# Reading an antibody interface on HisH, swap by swap

The surface this antibody fragment covers is part helix and part loop. The helices offer mostly polar and small side chains, while the loops mix prolines, valines and aromatic rings with scattered charges. It belongs to our target, the imidazole glycerol phosphate synthase subunit HisH from Pseudomonadota, an enzyme of histidine biosynthesis.

Target sequence: MNIGVLNYGMGNIKSVLNAIDAVGYDAHVVAAAEQLAELTHLIIPGVGAFGNAMANLASAALLEAIHDHVQQGRPLMGVCLGMQLLATQGEEGGVNAGLDLIPGVVRHLEVDAPVPHVGWNALIHHQEHPIFQGVKKHVDFYFVHSYYFAAQDRRHVIAETEYGASFPVVVGRDNIVGVQFHPEKSQDNGLKILENFCEWDGRC

Starting heavy and light variable domains: VH: EVQLVQSGAEVKKPGESLKISCKASGYDFTDYFMGWVRQMPGKGLEWMGIIVPADLKTRYSPSFQGQVTISADKSISTAYLQWSSLKASDTAMYYCARGDILDFDMDYWGQGTLVTVSS VL: DIQMTQSPSSLSASVGDRVTITCQASQDVLRDLNWYQQKPGKAPKLLIYDADDLHTGVPSRFSGSGSGTDFTLTISSLQPEDIATYYCQQSRSSPSFTFGQGTKVEIK

Co-folded model of the target and the binder:
Amino acid sequence: MNIGVLNYGMGNIKSVLNAIDAVGYDAHVVAAAEQLAELTHLIIPGVGAFGNAMANLASAALLEAIHDHVQQGRPLMGVCLGMQLLATQGEEGGVNAGLDLIPGVVRHLEVDAPVPHVGWNALIHHQEHPIFQGVKKHVDFYFVHSYYFAAQDRRHVIAETEYGASFPVVVGRDNIVGVQFHPEKSQDNGLKILENFCEWDGRC
Amino acid sequence: EVQLVQSGAEVKKPGESLKISCKASGYDFTDYFMGWVRQMPGKGLEWMGIIVPADLKTRYSPSFQGQVTISADKSISTAYLQWSSLKASDTAMYYCARGDILDFDMDYWGQGTLVTVSS
Amino acid sequence: DIQMTQSPSSLSASVGDRVTITCQASQDVLRDLNWYQQKPGKAPKLLIYDADDLHTGVPSRFSGSGSGTDFTLTISSLQPEDIATYYCQQSRSSPSFTFGQGTKVEIK
Repeated sequence: MNIGVLNYGMGNIKSVLNAIDAVGYDAHVVAAAEQLAELTHLIIPGVGAFGNAMANLASAALLEAIHDHVQQGRPLMGVCLGMQLLATQGEEGGVNAGLDLIPGVVRHLEVDAPVPHVGWNALIHHQEHPIFQGVKKHVDFYFVHSYYFAAQDRRHVIAETEYGASFPVVVGRDNIVGVQFHPEKSQDNGLKILENFCEWDGRC
Repeated sequence: EVQLVQSGAEVKKPGESLKISCKASGYDFTDYFMGWVRQMPGKGLEWMGIIVPADLKTRYSPSFQGQVTISADKSISTAYLQWSSLKASDTAMYYCARGDILDFDMDYWGQGTLVTVSS
Repeated sequence: DIQMTQSPSSLSASVGDRVTITCQASQDVLRDLNWYQQKPGKAPKLLIYDADDLHTGVPSRFSGSGSGTDFTLTISSLQPEDIATYYCQQSRSSPSFTFGQGTKVEIK
């Protein structure tokens, strides 16, 4: 088993590594395309702007390697910014192409509530997924974001949250899953999400 | 440049109400949460609770739930700690501190507000 | 709530001595542990976050180590200005970011 956490210059790597270590798995930082080719599981973390993230991925020549990982049926998880990058495109900092792994557009939250969405919030589950095995319904996860993943296909929406409106916060397709919340900051329930991902073979 | 300036010392009697303040400057108030910490005379630090600036929701330590009210006014970058009916056991130093919304470390603290409650 | 137990509760050492303070969590807190210094009559100041990362402006004689349930703050060469009470705090279990009971450090 070879679990990689991608360093593409958008941070939040140490906390994710520490959380994976705590659930009994070894993960390591990867930053080059040849390192991705050896992985069984890939985690794309990060915080910050969609456009900067995509520019960093392109300049590090990581786009093809990420797509190759997915094409070989190997599990991929996007966390916070990393979830958003799974989309077709994003509107933060201008219109930028995403990884185009799950059809959709990342848009600014336009809700009757303060933005950014910062704090603890529960999920509205629409579908089962292996990452939620052993996780109780209605538990809280930690969110910090101003943009959300407007999924094109409702079949890819695993869970939403309520914050002035309902919007997707967990998306998934085949061996790809994304979470808008920070599992590494969501206490034991977040640790369980990461443990479940590490144990997932990419099949639903 | 980051400053948290708390309201002055208070001398109160049991049963009186009190609202103390913590005014933030030098940063965007909504980028950090604000926490409150109690220090009873000669004792250590006790975490009381936080307010999340974006939605003004509060989360309390269990021993302080229902005992105090934490609030904020974003328009003046000010957080508050409030008692509806003080007890002598509320005599303490009270600190506000800002916390990183991602890592939760408390990097700047107010100077403290001494609250004395005696018959 | 996660209980944080510091040891010793107080100590007295000479200038230049190595000082070690321990902190034990009742549950696994990963590396979500901070150290604070509170000088007499002053508000606390952050020294170390994430178990071993020095906060900006903290002298390099301070260091942190540990993970899980057992953590250590070390002062490699005690200085007169280090007279203070030191607190650990877990930042793992919101909203109860509990503190240790404190360790008072004095100069002989």

Every structure and binding effect here is computed, not measured. Numbering runs sequentially along each chain. Antibody residues are marked heavy or light, and all others belong to the target. Each step alters the best design so far, called the reference, which changes only when a step beats it.

## 1. Heavy 103, light 53 and 92

We begin with heavy Asp103→Thr / light Asp53→Tyr / light Arg92→Asn. The aspartates form salt bridges with target Lys185 and Lys14, respectively. The arginine hydrogen-bonds to the backbone of Glu184 and Gln187 and rests against Gln187 and Leu191. Should we expect a boost in binding?

Prediction: No, expect a decline.

The model cannot place this variant reliably. Losing charge pairs is a plausible cause, but the swaps cannot be judged separately here.

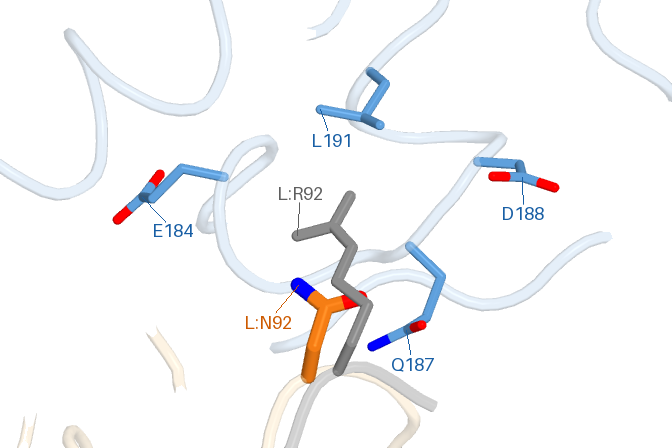
Light Arg92→Asn near target Glu184, Gln187 and Leu191, with the old side chain gray, the new one orange and target residues blue. These views use one predicted model apiece and draw its polar contacts as dashes; only those that persist from model to model count as bonds in the text.

## 2. Heavy 59, light 92 and 94

Next comes heavy Arg59→Tyr / light Arg92→Gln / light Ser94→Ile. Heavy Arg59 pairs with target Asp140, and both it and light Ser94 lie against Trp120 and hydrogen-bond to it. Light Arg92 and Ser94 also bond with Gln187. How does the variant compare with the reference?

Prediction: It binds comparably.

Heavy Tyr59 and light Gln92 only graze the target, while light Ile94 settles against Tyr142. That nonpolar contact may offset the lost polar ones.

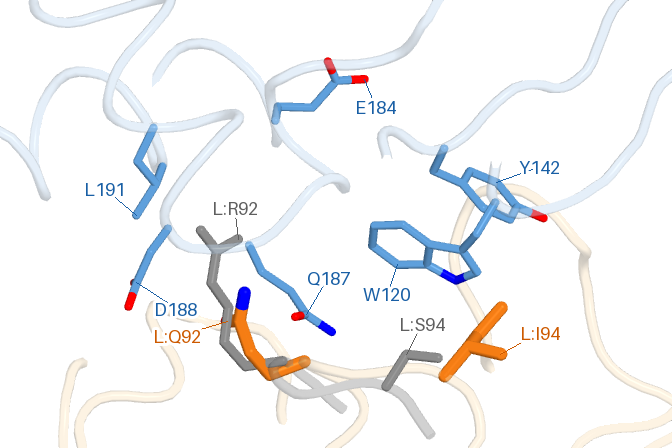
Light Arg92→Gln / Ser94→Ile beside target Trp120, Tyr142 and Gln187.

## 3. Light 53

Light Asp53→Tyr now stands alone, replacing a salt-bridge partner of target Lys14. Does it weaken or strengthen predicted binding?

Prediction: It weakens it.

No dependable binding geometry emerges. A neutral ring probably cannot stand in for a carboxylate beside this lysine, and this swap could account for the decline in step 1.

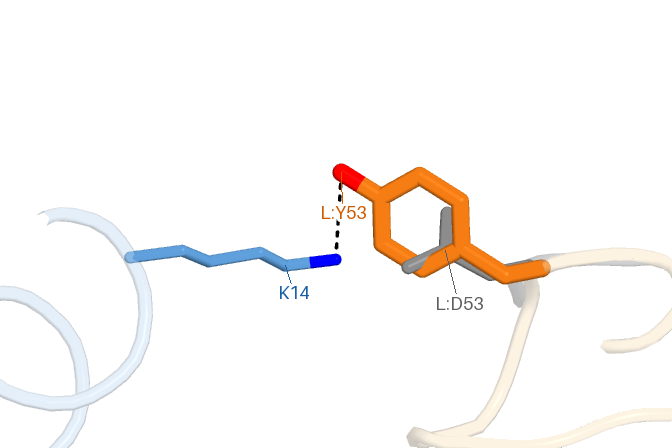
Light Asp53→Tyr near target Lys14.

## 4. Heavy 55

Heavy Asp55→Asn changes a CDR-H2 residue that lies against target Pro114 and Tyr163. Is binding preserved, improved or reduced?

Prediction: Improved, making this the new reference.

The asparagine stays against Tyr163 and adds a hydrogen bond to the backbone of Val118. Its amide can donate a hydrogen bond where a carboxylate cannot, which likely explains the gain.

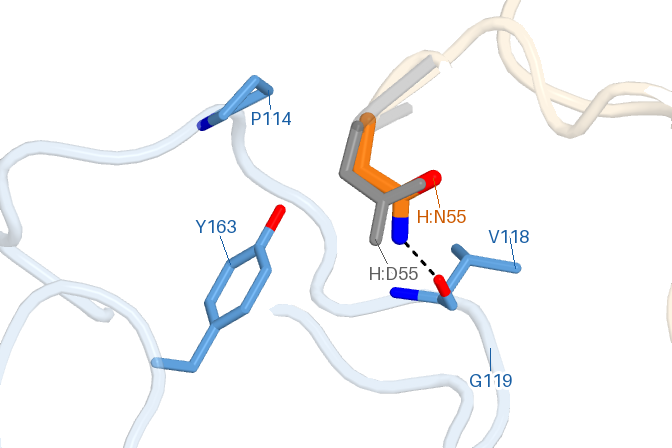
Heavy Asp55→Asn among target Pro114, Val118 and Tyr163.

## 5. Heavy 102

Heavy Leu102→Gln alters CDR-H3, where the leucine nestles against target His182 and Lys185 and makes a backbone hydrogen bond with the latter. Is a boost likely?

Prediction: No, expect a steep decline.

The backbone bond survives, but the side-chain packing goes, as does the salt bridge from heavy Asp103 to Lys185. New contacts from heavy Phe33 do not compensate. This spot seems to prefer a nonpolar side chain.

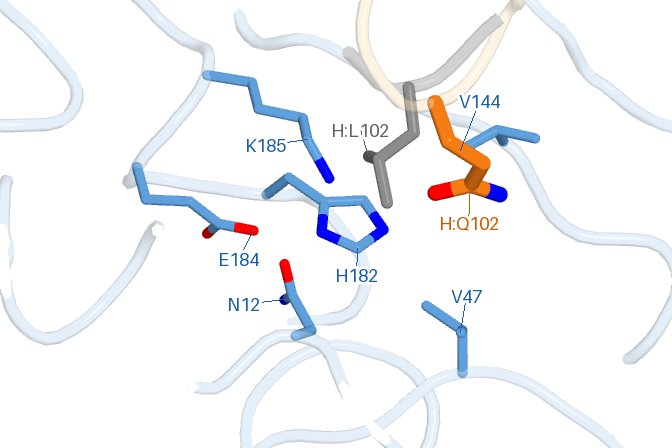
Heavy Leu102→Gln near target Val144, His182 and Lys185.

## 6. Heavy 55

Heavy Asn55→Tyr puts a ring in place of the amide that touches target Tyr163 and bonds to the Val118 backbone. How does it compare with the reference?

Prediction: It binds far worse.

The model finds no convincing fit. Tyrosine is probably too large to reproduce the short reach to the target backbone.

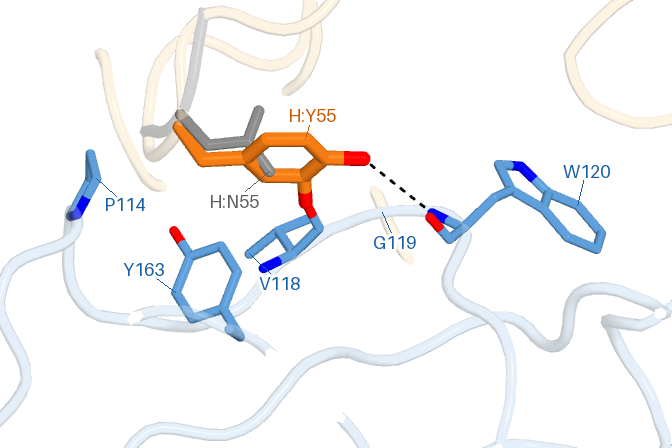
Heavy Asn55→Tyr near target Pro114, Val118 and Tyr163.

## 7. Heavy 102 and light 32

Consider heavy Leu102→Ile / light Asp32→Tyr. The leucine sits against target His182 and Lys185, and the aspartate just brushes Lys185. Does the pair weaken or strengthen modelled binding?

Prediction: It weakens it greatly.

The complex is too uncertain to read. Isoleucine branches closer to the backbone than leucine and may fit poorly, but the tyrosine could equally be responsible.

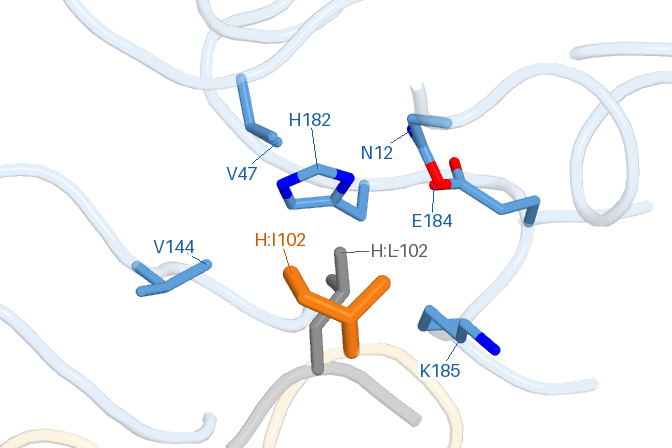
Heavy Leu102→Ile near target Val144, His182 and Lys185.

## 8. Light 96

Light Ser96→Asn changes a CDR-L3 residue with no lasting target contact. Is binding preserved, improved or reduced?

Prediction: Preserved.

The asparagine makes no lasting contact either, so the interface presumably has little to gain or lose.

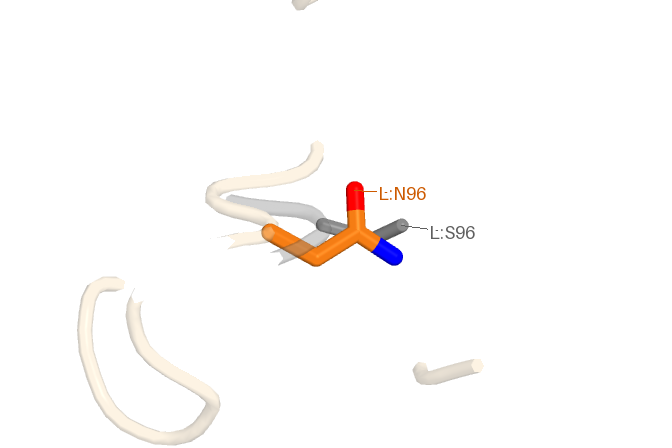
Light Ser96→Asn, with no target residue close enough to draw.

## 9. Heavy 54 and light 53

Now try heavy Ala54→Ile / light Asp53→Trp. The alanine skims target Pro114 and Pro116, while the aspartate pairs with Lys14. Should we expect stronger binding?

Prediction: No, a decline is likely.

The isoleucine reaches Val115 and Pro116, but the tryptophan hardly meets Lys14. As in step 3, a ring replaces the salt bridge, and that loss probably outweighs the added packing.

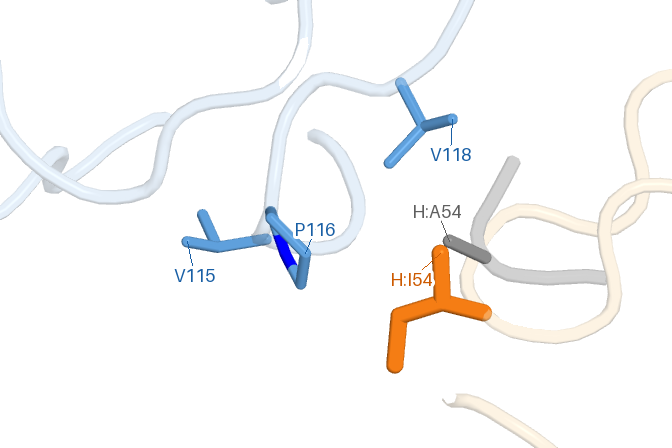
Heavy Ala54→Ile beside target Val115, Pro116 and Val118.

## 10. Heavy 55 and light 31

Heavy Asn55→Asp / light Arg31→Asn undoes step 4 and changes CDR-L1. Heavy Asn55 bonds to the Val118 backbone, while light Arg31 touches Asn18 and Lys14, a like charge. Where does this leave the binder relative to the reference?

Prediction: It binds about as well.

Heavy Asp55 loses the backbone bond. Light Asn31 removes the repulsion and hydrogen-bonds to target Asn18, and light Asp32 now pairs with Lys185. Gains and losses plausibly cancel.

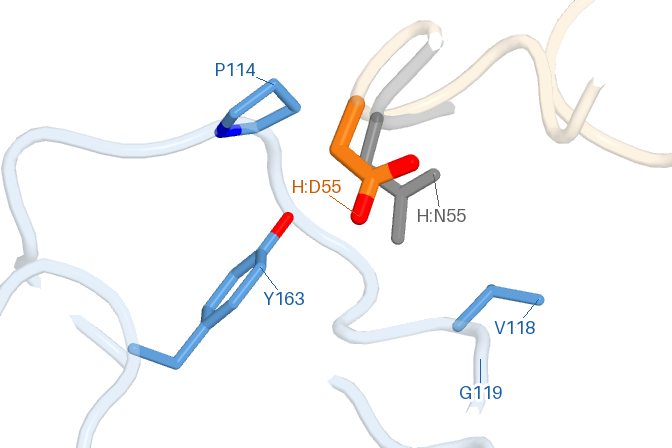
Heavy Asn55→Asp near target Pro114, Val118 and Tyr163.

## 11. Heavy 54 and light 31

Heavy Ala54→Ile / light Arg31→Asn combines swaps seen earlier. The alanine only skims the target prolines, and the arginine lies against Asn18 and the positive Lys14. Does predicted binding weaken or strengthen?

Prediction: It strengthens, and both swaps join the reference.

Heavy Ile54 covers Val115, Pro116 and Val118, while light Asn31 bonds to Asn18. Fuller nonpolar packing and relief of repulsion may both help, though neither swap is tested alone.

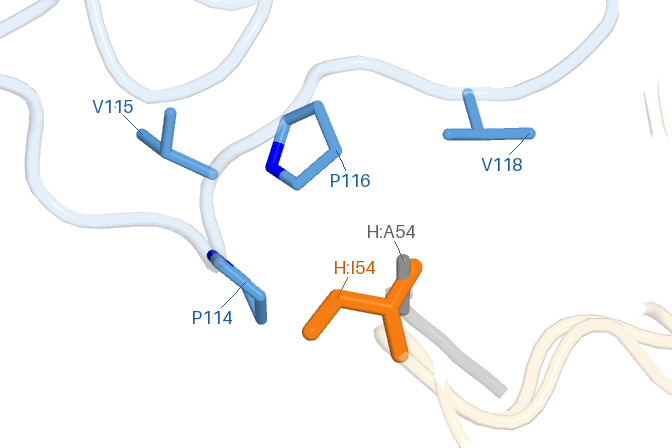
Heavy Ala54→Ile beside target Val115, Pro116 and Val118.

## 12. Heavy 53 and light 92

In heavy Pro53→Val / light Arg92→Phe, the proline has no stable target contact. The arginine leans on Gln187 and bonds to its backbone and that of Glu184. Is binding preserved, improved or reduced?

Prediction: Improved, so both swaps are kept.

Light Phe92 lies across Gln187 and Leu191, and heavy Phe33 engages Val118, Trp120 and Tyr142, although heavy Leu102 loses its packing on His182. The new ring may suit the nonpolar Leu191. Heavy Val53 stays off the target but could help by reshaping its loop.

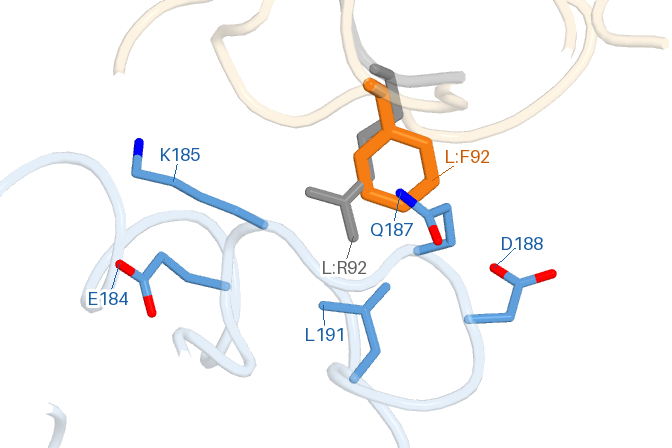
Light Arg92→Phe near target Glu184, Gln187 and Leu191.

## 13. Heavy 54 and 101, light 50

Take heavy Ile54→Val / heavy Ile101→Pro / light Asp50→Tyr. Both isoleucines touch target Val118, and heavy Ile54 also meets Pro116. Heavy Ile101 and light Asp50 make backbone hydrogen bonds with Tyr142 and Lys14, respectively. Is a boost in store?

Prediction: No, expect no real change.

The valine retains Val118, the proline keeps the Tyr142 bond, and the tyrosine bonds to Lys185 instead of Lys14. That new bond may balance the thinner packing.

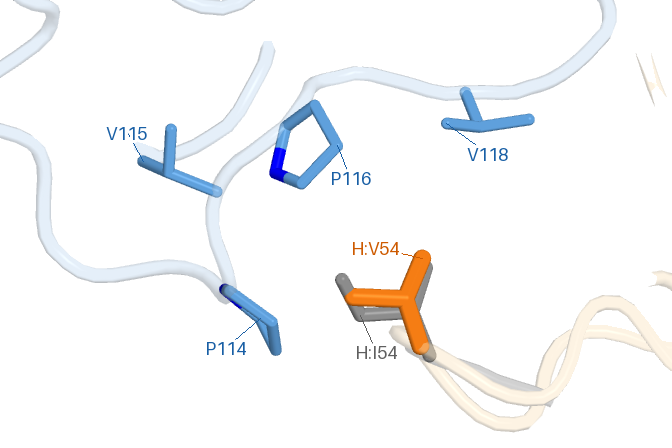
Heavy Ile54→Val beside target Pro116 and Val118.

## 14. Heavy 55 and 59, light 31

Here we make heavy Asn55→Tyr / heavy Arg59→Lys / light Asn31→His. The asparagines bond to the Val118 backbone and to Asn18, respectively, while the arginine rests on Trp120 and pairs with Asp140. How does this compare with the reference?

Prediction: It binds far worse.

No trustworthy pose appears. Heavy Tyr55 did similar damage alone in step 6, so it is the main suspect, and we learn little about the other swaps.

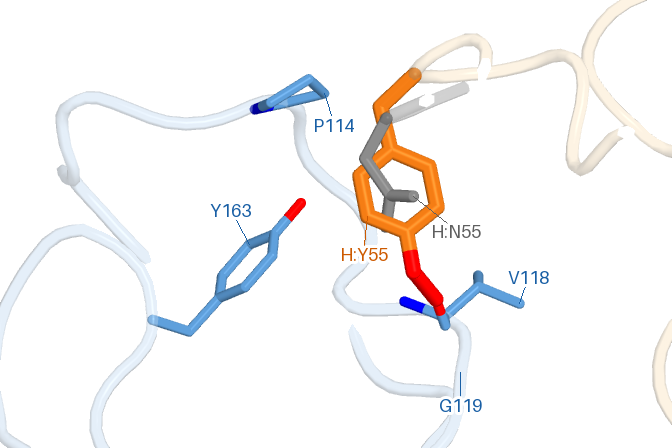
Heavy Asn55→Tyr near target Pro114, Val118 and Tyr163.

## 15. Heavy 57, 103 and 105

The swaps are heavy Lys57→Asp / Asp103→Thr / Asp105→Ser. Heavy Lys57 grazes target Tyr163, heavy Asp103 now only brushes Lys185, and heavy Asp105 has no persistent contact. Do they weaken or strengthen computed binding?

Prediction: They strengthen it, and all enter the reference.

None of the new residues holds a steady contact, and light Asn31 loses its bond to Asn18. The contacts do not explain this gain.

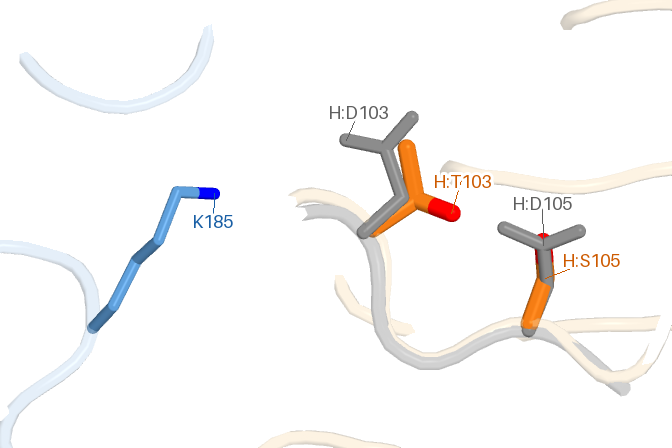
Heavy Asp103→Thr / Asp105→Ser near target Lys185.

## 16. Light 93

Light Ser93→Ala removes a hydroxyl from a residue in faint contact with target Gln187. Is binding preserved, improved or reduced?

Prediction: Preserved, so the reference stands.

The alanine touches Gln187 just as faintly. Hydrogen bonds shift elsewhere, but this hydroxyl appears dispensable.

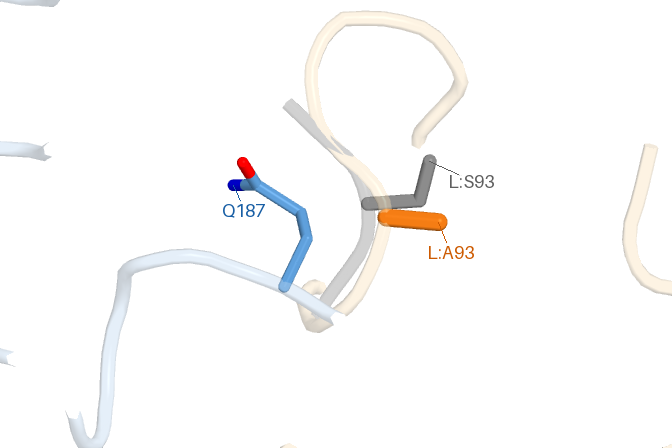
Light Ser93→Ala near target Gln187.

## What this target wants

The best design comes from step 15 and is predicted to bind far better than the start, with a confidently modelled interface. It carries heavy Pro53→Val / Ala54→Ile / Asp55→Asn / Lys57→Asp / Asp103→Thr / Asp105→Ser and light Arg31→Asn / Arg92→Phe.

Final sequences: VH: EVQLVQSGAEVKKPGESLKISCKASGYDFTDYFMGWVRQMPGKGLEWMGIIVVINLDTRYSPSFQGQVTISADKSISTAYLQWSSLKASDTAMYYCARGDILTFSMDYWGQGTLVTVSS VL: DIQMTQSPSSLSASVGDRVTITCQASQDVLNDLNWYQQKPGKAPKLLIYDADDLHTGVPSRFSGSGSGTDFTLTISSLQPEDIATYYCQQSFSSPSFTFGQGTKVEIK

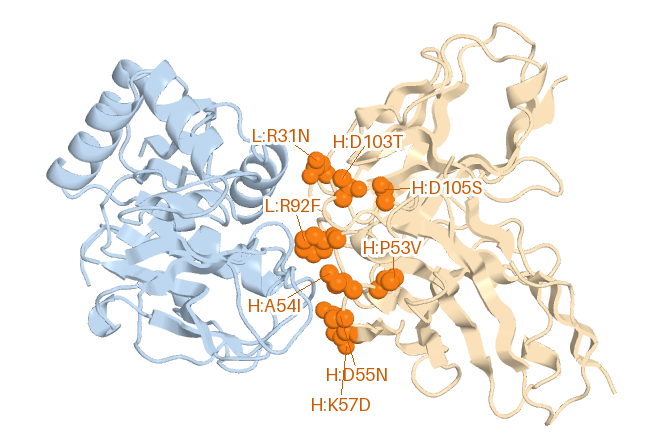
The whole final complex, with the target pale blue, the binder pale orange and side chains that differ from the start as orange spheres.

The predictions favor nonpolar cover for target Pro116, Val118, Trp120 and Tyr142, supplied by heavy Phe33, Val52, Ile54, Ile101 and Phe104. They favor a compact hydrogen-bond donor at heavy 55, facing the Val118 backbone, and leucine at heavy 102, near Lys185. Heavy Arg59 pairs with Asp140 and joins light Ser94 against Trp120, though step 2 suggests both can be traded.

On the light chain, the favored design offers acids at 52 and 53 to target Lys14, a neutral amide at 31 to Asn18, and a ring at 92 to Gln187 and Leu191. The evidence for light 31 and 92, like that for heavy 54, comes only from combined swaps.

The predictions argue against tyrosine at heavy 55, glutamine at heavy 102 and an aromatic ring in place of light Asp53.